User: A tryptophan sits in a loop of this Bacteroidota Roadblock/LAMTOR2 domain-containing protein, at the site facing a 94-residue minibinder.

Target: MCIIIFVIKTKTMLDKFFEMKGVIAAGVFSPTDGSLLMFKGDMDRKKAADVAKMCYRNTKLFAKQAEKLQEITEMTWTPLKGWAFSAGDYSICIIDQFGVFVKTAQSNFDDIFIAMRMISEYKFDIKLLSKR

Starting binder: MRIQSIVLWSADASEKTASKAVEKAQKLAKASKGKSKKRIIIIIVSPKIDKKLRKEIKELFKSLAKVLTGDDDVEVDVYFFNWGDGDDEEEDED

In silico complex, binder last:
């Protein structure tokens, strides 16, 4: 019962990204190993899983850079909250374990990041998504 | 996929500040199009960082970009995007 309700709620939250212009895909990846936990959008699932692994590896790399920034500046830089790549006509935006793939020129990043914060503030249990 | 810009921020940054930094990165990447063969714009969203430390941090992120791309010849411009009272972002590109 609880895992089915949690999955439905998470899927409903991903649907809200597609109300915004430029959003091509949205997903959730494991903060532990980068496995794709859930996604929605115009992307092959195998490609989405590869992108999730890339986003996971990049998040770990950027988190190490944030630790170095904190050591150098003596300012609070950890935890890393988010990052964004732009490449060609597209952007990938990551906040915590949520990723959104968008068409750069059509997107309002204010709206996208606000929506991502709202979703990241839900206390969902990742163990329920990664259950065998 | 050829990375044109990277923006990163900590939990202390607002969504509005992060989105403005992304928009700046896109403008900088457009302005550099056709000027350099391989150029990456990196924006670090942070409170104001002591100018004496900025060179070391820029070198740290230049090295990061070479790891991300696997290309030692990539040109990297590192910018700091601050929040708070006024934008005092420097215009230099190193």
């Amino acid at each position: 019962m609880c895992i089915i309700i949690f999955v439905i709620k998470t899927k409903t939250m991903l649907d809200k990204f597609f109300e915004m212009k430029g959003v091509i895909a949205a997903g959730v990846f494991s903060p532990t190993d980068g496995s794709l936990l859930m996604f929605k959008g115009d992307m092959d699932r195998k490609k989405a899983a590869d992108v999730a692994k890339m986003c996971y590896r990049n998040t770990k790399l950027f988190a190490k850079q944030a630790e170095k920034l904190q050591e150098i500046t003596e300012m609070t830089w950890t935890p890393l909250k988010g990052w964004a790549f732009s490449a060609g006509d597209y952007s990938i935006c990551i906040i915590d374990q949520f990723g959104v793939f968008v068409k750069t020129a059509q997107s309002n990043f204010d709206d996208i990041f606000i929506a991502m914060r709202m979703i990241s503030e839900y206390k969902f249990d990742i163990k329920l998504l990664s259950k065998r | 996929m050829r990375i044109q810009s990277i923006v990163l921020w900590s939990a202390d940054a607002s969504e509005k500040t992060a989105s403005k930094a992304v928009e700046k990165a896109q403008k900088l990447a457009k302005a550099s199009k056709g000027k350099s063969k391989k150029r990456i714009i990196i924006i670090i969203v942070s409170p104001k960082i002591d100018k004496k430390l900025r060179k070391e941090i820029k070198e740290l992120f230049k090295s990061l970009a070479k790891v991300l791309t696997g290309d030692d010849d990539v040109e990297v411009d590192v910018y700091f995007f601050n929040w708070g009272d006024g934008d005092d972002e420097e215009e230099d590109e190193d």

How do they meet?

Reply: The binder's first strand pairs with target residues Lys81 to Ser86. Its first helix covers target Phe109 and Phe113, its second strand meets that tryptophan, Trp77, and its second helix follows the target helix carrying Phe62. All structures and outcomes here are computed predictions, not measurements.

User: Substitutions are always in the binder, and the residues touched are the target's. What about lysine in place of Ser19, aspartate in place of Val22, and threonine in place of both Gln26 and Ile57?

Reply: The first three share Phe109, while Ile57 touches Leu69 and Ile72. The design ranks far worse, with no reliable pose. Charged and polar groups probably suit these oily surfaces poorly.

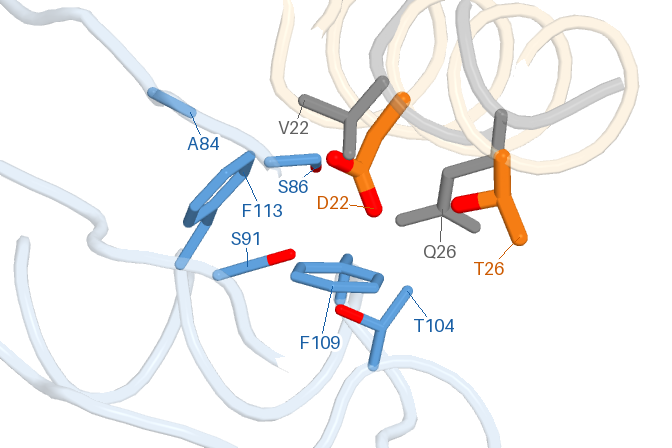
Threonine in place of Gln26 and aspartate in place of Val22, overlaid on the earlier pose near target Phe109 and Phe113, with old side chains gray, new ones orange and target residues blue. Throughout, dashed lines are the polar contacts of just the one model drawn; the description keeps to bonds found in a majority of the models.

User: And glutamate in place of Ser5, proline in place of Leu8, valine in place of Leu60 and phenylalanine in place of Leu68?

Reply: Ser5 pairs with Ser86, Leu8 and Leu68 touch Phe62, and Leu60 meets Gln65. This also ranks far worse, and its placement is uncertain. Proline, lacking a backbone amide hydrogen, may disrupt the strand.

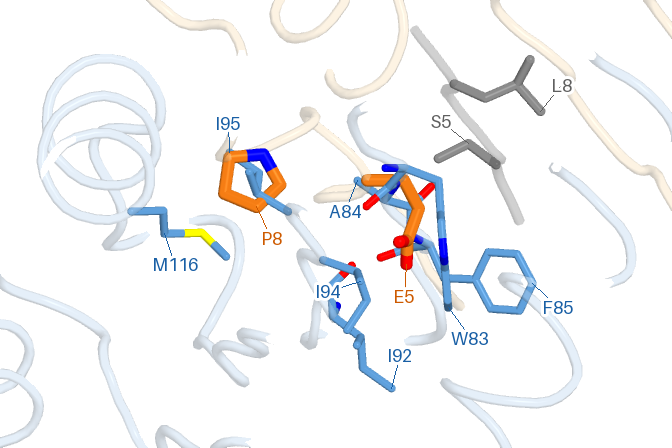
Proline in place of Leu8 and glutamate in place of Ser5, overlaid on the earlier pose near target Trp83 and Phe85.

User: Tyrosine in place of Gln4, methionine in place of Ile6, and isoleucine in place of both Val7 and Leu8?

Reply: Gln4 and Val7 pair with the target strand; Ile6 and Leu8 touch Phe62. The result ranks far worse. No dependable pose emerges, perhaps because so much of the pairing strand is reshaped.

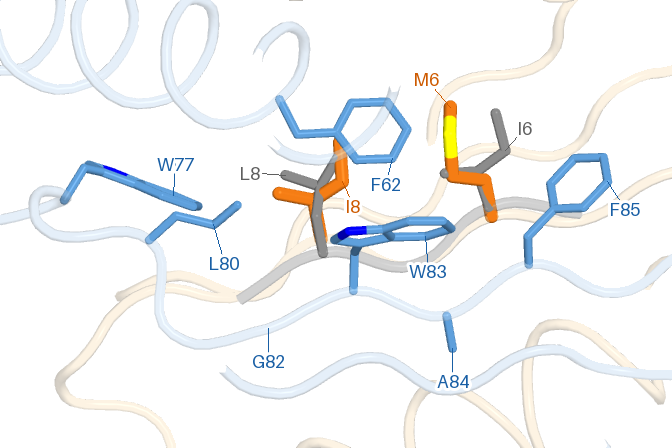
Isoleucine in place of Leu8 and methionine in place of Ile6, near target Phe62 and Phe85.

User: Methionine in place of Val7, with lysine in place of both Leu53 and Leu60?

Reply: Val7 pairs with Ala84, Leu53 touches Ile72, and Leu60 meets Lys68. Again the design ranks far worse. Without a trustworthy pose, contacts cannot explain why.

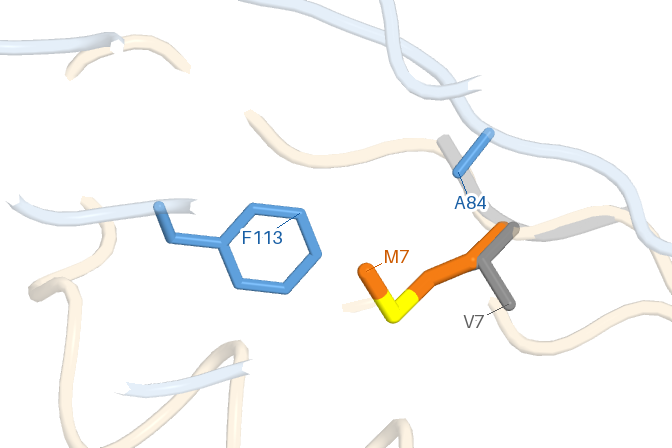
Methionine in place of Val7, near target Ala84 and Phe113.

User: How about threonine in place of Gln4, valine in place of Ile6 and arginine in place of Glu56?

Reply: Gln4 pairs with Ser86, Ile6 touches Phe62 and Phe85, and Glu56 meets Ile72. This ranks about the same, so the starting binder remains the current lead. Those contacts survive, plausibly because threonine and valine suit strands.

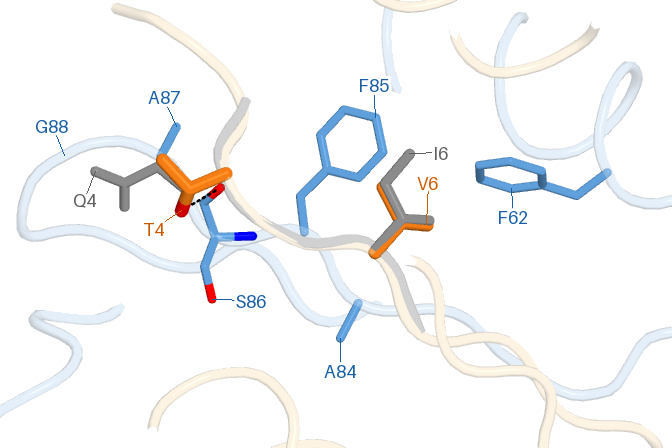
Threonine in place of Gln4 and valine in place of Ile6, near target Phe62 and Ser86.

User: Methionine in place of Ser5, and leucine in place of both Lys48 and Ile57?

Reply: Ser5 pairs with Ser86, loop residue Lys48 grazes Met75, and Ile57 touches Leu69 and Ile72. The combination ranks far worse. Methionine gains Phe85 while binder Ile3 loses it, and binder Leu53 loses Ile72, shifts that hardly explain the drop.

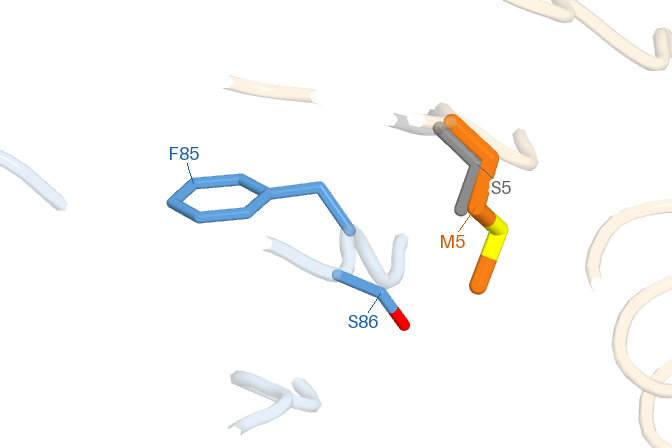
Methionine in place of Ser5, near target Phe85 and Ser86.

User: Threonine in place of Ser5, glutamine in place of Ser10, proline in place of Lys38 and tyrosine in place of Leu68?

Reply: Ser5 pairs with Ser86, loop residue Ser10 touches Trp77, Lys38 has no lasting contact, and Leu68 meets Leu61 and Phe62. This ranks better, and all four substitutions enter the current lead. Glutamine hydrogen-bonds to the Thr76 backbone; tyrosine bonds to Asn58 and lies against Phe62 and Phe85. Either may help by combining packing with a hydrogen bond, but neither is tested alone.

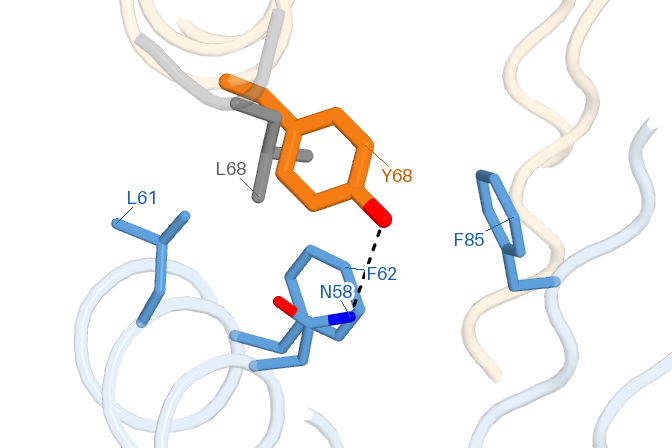
Tyrosine in place of Leu68, near target Asn58, Phe62 and Phe85.

User: Glutamine in place of both Glu56 and Phe61, asparagine in place of Leu64 and leucine in place of Tyr68?

Reply: These second-helix residues touch Ile72, Leu69, Phe62 and Asn58, respectively. The design ranks worse than the current lead. Binder Gln61 bonds to Gln65 but loses Leu69, asparagine only grazes Gln65, and the Asn58 bond disappears. Reduced hydrophobic cover is a likely cost.

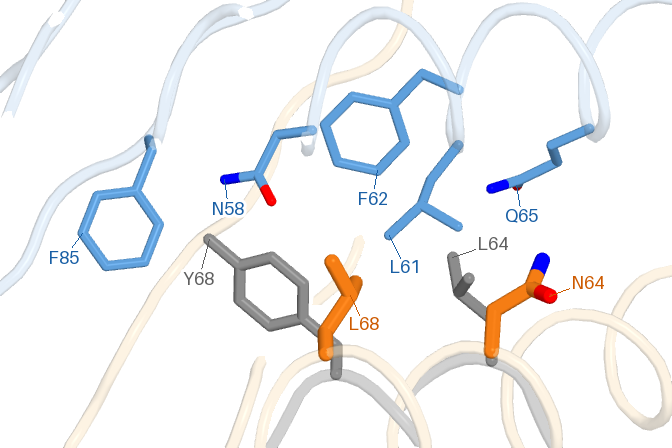
Leucine in place of Tyr68 and asparagine in place of Leu64, near target Asn58 and Phe62.

User: What of asparagine in place of Gln4, glutamate in place of Ala18 and aspartate in place of Glu56?

Reply: The originals touch Phe85, Phe113 and Ile72, respectively. It ranks far worse. Glutamate forms a salt bridge with Lys81, but both it and binder Glu15 lack the former Phe113 contact, suggesting that charge here unsettles the first helix.

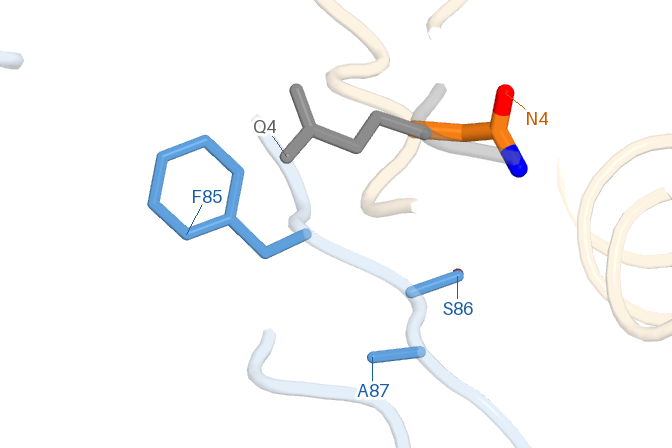
Asparagine in place of Gln4, near target Phe85 and Ser86.

User: Glutamine in place of Arg2, isoleucine in place of Leu8 and phenylalanine in place of Val22?

Reply: Arg2 has no stable partner, Leu8 touches Phe62, Trp77 and Leu80, and Val22 meets Phe109 and Phe113. This set ranks far worse. Isoleucine keeps only Phe62, while phenylalanine leaves Phe113 and reaches the target strand. Both are hydrophobic, so shape may be the problem.

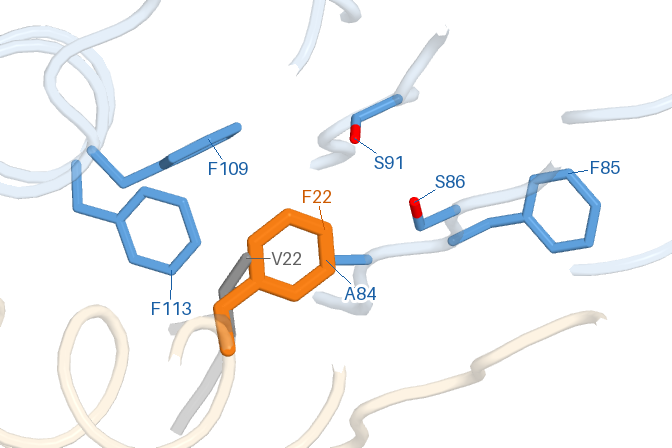
Phenylalanine in place of Val22, near target Phe85, Phe109 and Phe113.

User: Lysine in place of Leu53, glutamate in place of Ser63 and phenylalanine in place of Leu64?

Reply: In the second helix, Leu53 touches Ile72, Ser63 makes no regular contact, and Leu64 meets Leu61, Phe62 and Gln65. The design ranks better and becomes the current lead. All three keep their contact patterns, and binder Ala11 gains a backbone bond with Thr76. The larger ring may fill its site more fully, though the contacts don't settle the cause.

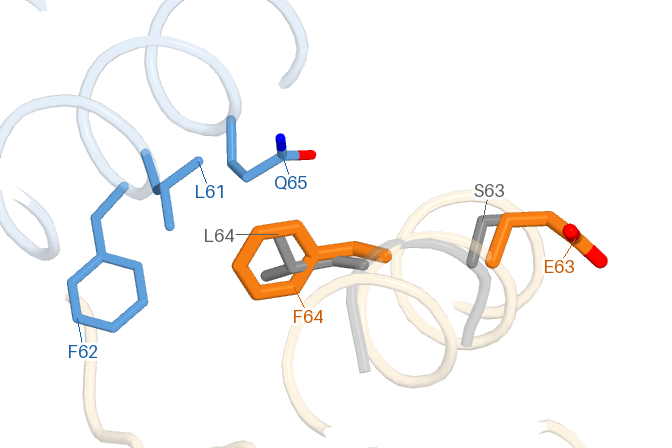
Phenylalanine in place of Leu64 and glutamate in place of Ser63, with target Leu61, Phe62 and Gln65.

User: Valine in place of Thr5, tyrosine in place of Trp9 and leucine in place of Tyr68?

Reply: Thr5 bonds to Ser86, Trp9 touches Gly82, Trp83 and Phe113, and Tyr68 bonds to Asn58. Against the new lead, this ranks far worse. Tyrosine keeps tryptophan's partners, but valine retains only backbone pairing and leucine merely brushes Leu61. Lost hydrogen bonds and aromatic surface probably contribute.

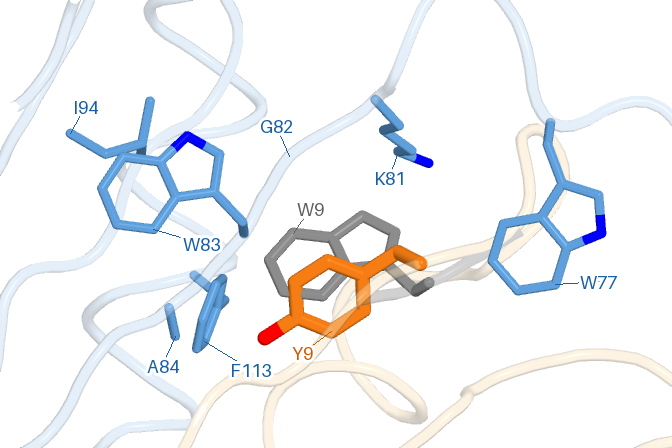
Tyrosine in place of Trp9, near target Trp83 and Phe113.

User: And isoleucine in place of Gln10, aspartate in place of Ile49 and methionine in place of Phe64?

Reply: Gln10 bonds to Thr76, Ile49 touches Thr73, and Phe64 covers Leu61, Phe62 and Gln65. Here the design ranks worse. Methionine keeps its partners, but aspartate loses Thr73, and binder Ile10 and Ala11 lose Thr76, suggesting a poorer fit along the target loop.

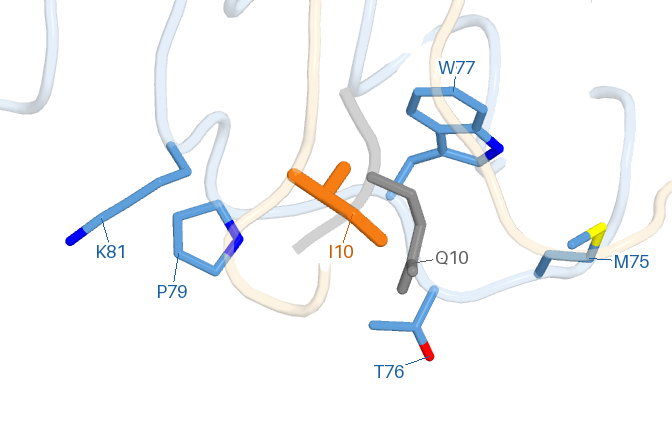
Isoleucine in place of Gln10, near target Thr76 and Trp77.

User: Lysine in place of Ile6, methionine in place of Ala18 and arginine in place of Lys48?

Reply: Ile6 touches Phe62, Ala18 meets Phe113, and Lys48 skims Met75. Together they rank far worse. The new lysine lies against Phe62 and Phe85, probably an awkward place for charge, and methionine loses Phe113, perhaps for lack of room.

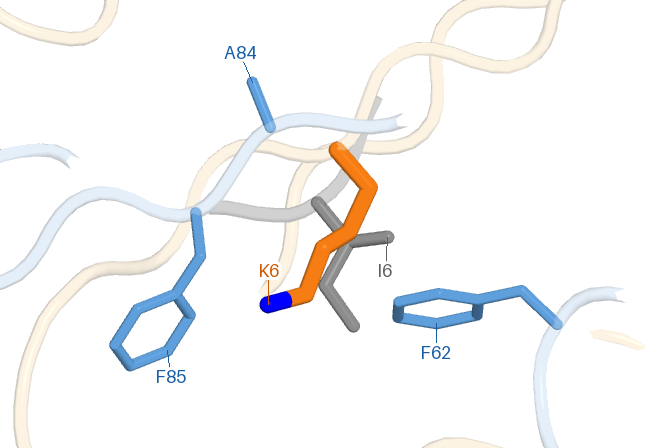
Lysine in place of Ile6, near target Phe62 and Phe85.

User: Methionine in place of Gln4, glutamine in place of Ala18, and isoleucine in place of both Gln10 and Ser46?

Reply: Gln4 touches Phe85, Ala18 meets Phe113, and Gln10 and Ser46 share Trp77. This too ranks far worse. Binder Ile46 adds Thr73 and Met75, but position 10 loses its Thr76 bond and position 18 loses Phe113, again suggesting that alanine's small size matters.

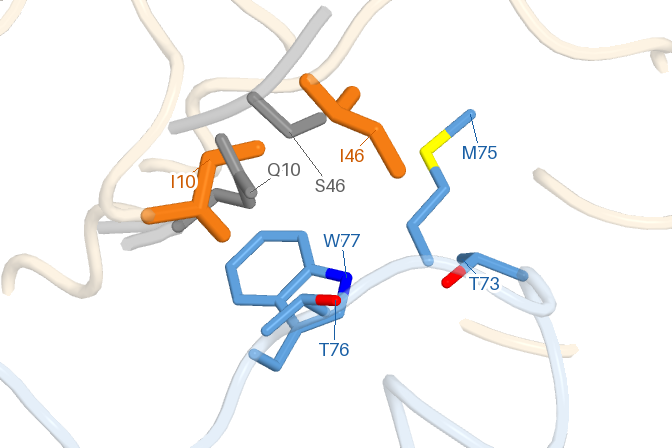
Isoleucine in place of both Gln10 and Ser46, near target Met75, Thr76 and Trp77.

User: Phenylalanine in place of Leu8, serine in place of Leu60 and histidine in place of Phe61?

Reply: Leu8 touches Phe62, Leu60 meets Lys68, and Phe61 covers Gln65 and Leu69. The result ranks worse. All three replacements reach Gln65, serine and histidine through hydrogen bonds, which may not repay the reduced hydrophobic packing.

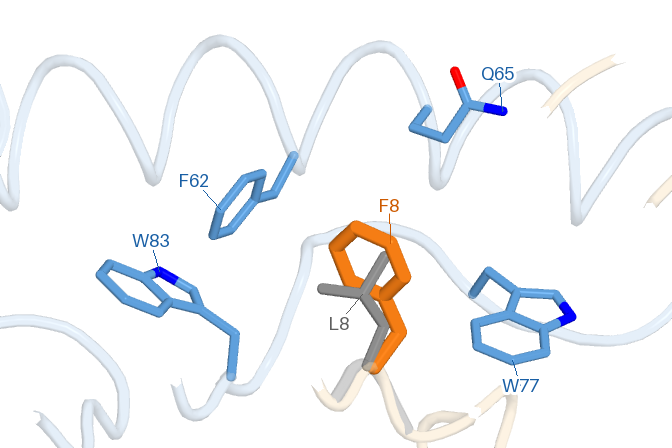
Phenylalanine in place of Leu8, near target Phe62 and Gln65.

User: Leucine in place of Ile3, phenylalanine in place of Ala11, glycine in place of Ala13 and methionine in place of Leu60?

Reply: Ile3 and Ala13 scarcely reach the target, Ala11 pairs with Thr76, and Leu60 touches Lys68. It ranks far worse. Methionine adds Leu69, but phenylalanine trades the Thr76 bond for contact with Pro79. Its bulk, or glycine's flexibility, may disturb the binder loop.

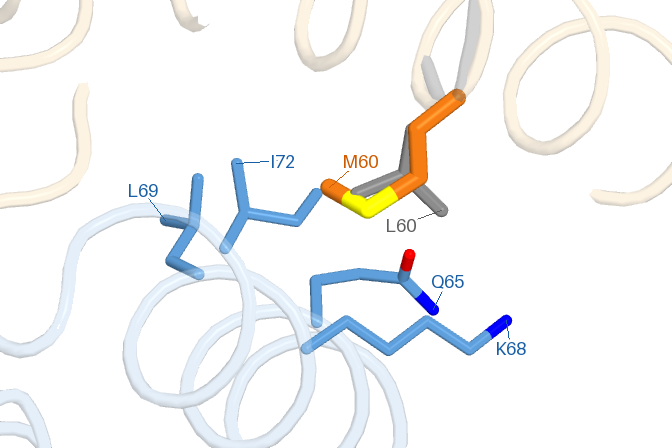
Methionine in place of Leu60, near target Lys68 and Leu69.

User: Which design ranks best overall?

Reply: The current lead, which ranks better than the start and carries the new residues Thr5, Gln10, Pro38, Lys53, Glu63, Phe64 and Tyr68: MRIQTIVLWQADASEKTASKAVEKAQKLAKASKGKSKPRIIIIIVSPKIDKKKRKEIKELFKEFAKVYTGDDDVEVDVYFFNWGDGDDEEEDED

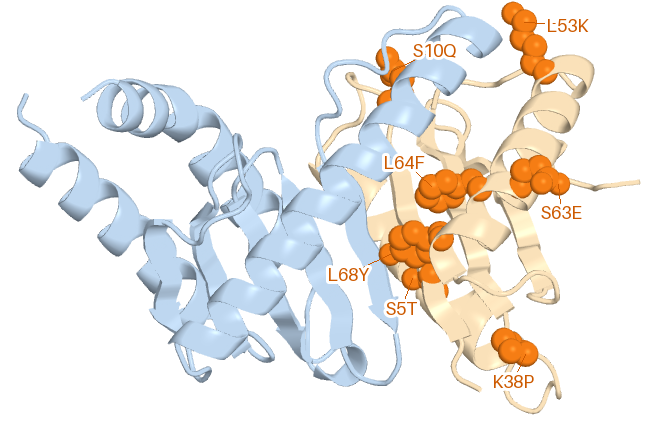
The final complex, with the target pale blue, the binder pale orange and side chains that differ from the start as orange spheres.

User: What does this target want from a binder?

Reply: The predictions favor a strand paired with target Ala84 and Ser86, carrying hydrophobic Ile6 and Leu8 against target Phe62, and Trp9 against target Trp83 and Phe113. In the first helix, they favor compact Ala18, Ser19 and Val22 over target Phe109 and Phe113, with Glu15 forming a salt bridge to target Arg117.

Binder Gln10 and Ala11 supply hydrogen bonds to the target backbone beside Trp77. In the second helix, the favored set is aromatic: Phe61, Phe64 and Tyr68, whose hydroxyl can bond to target Asn58.

Designs with proline in the pairing strand, charge against the aromatic patches, larger residues at binder position 18, or polar residues at binder positions 61 and 64 all rank worse. Because the substitutions come in groups, each single-position preference remains an inference.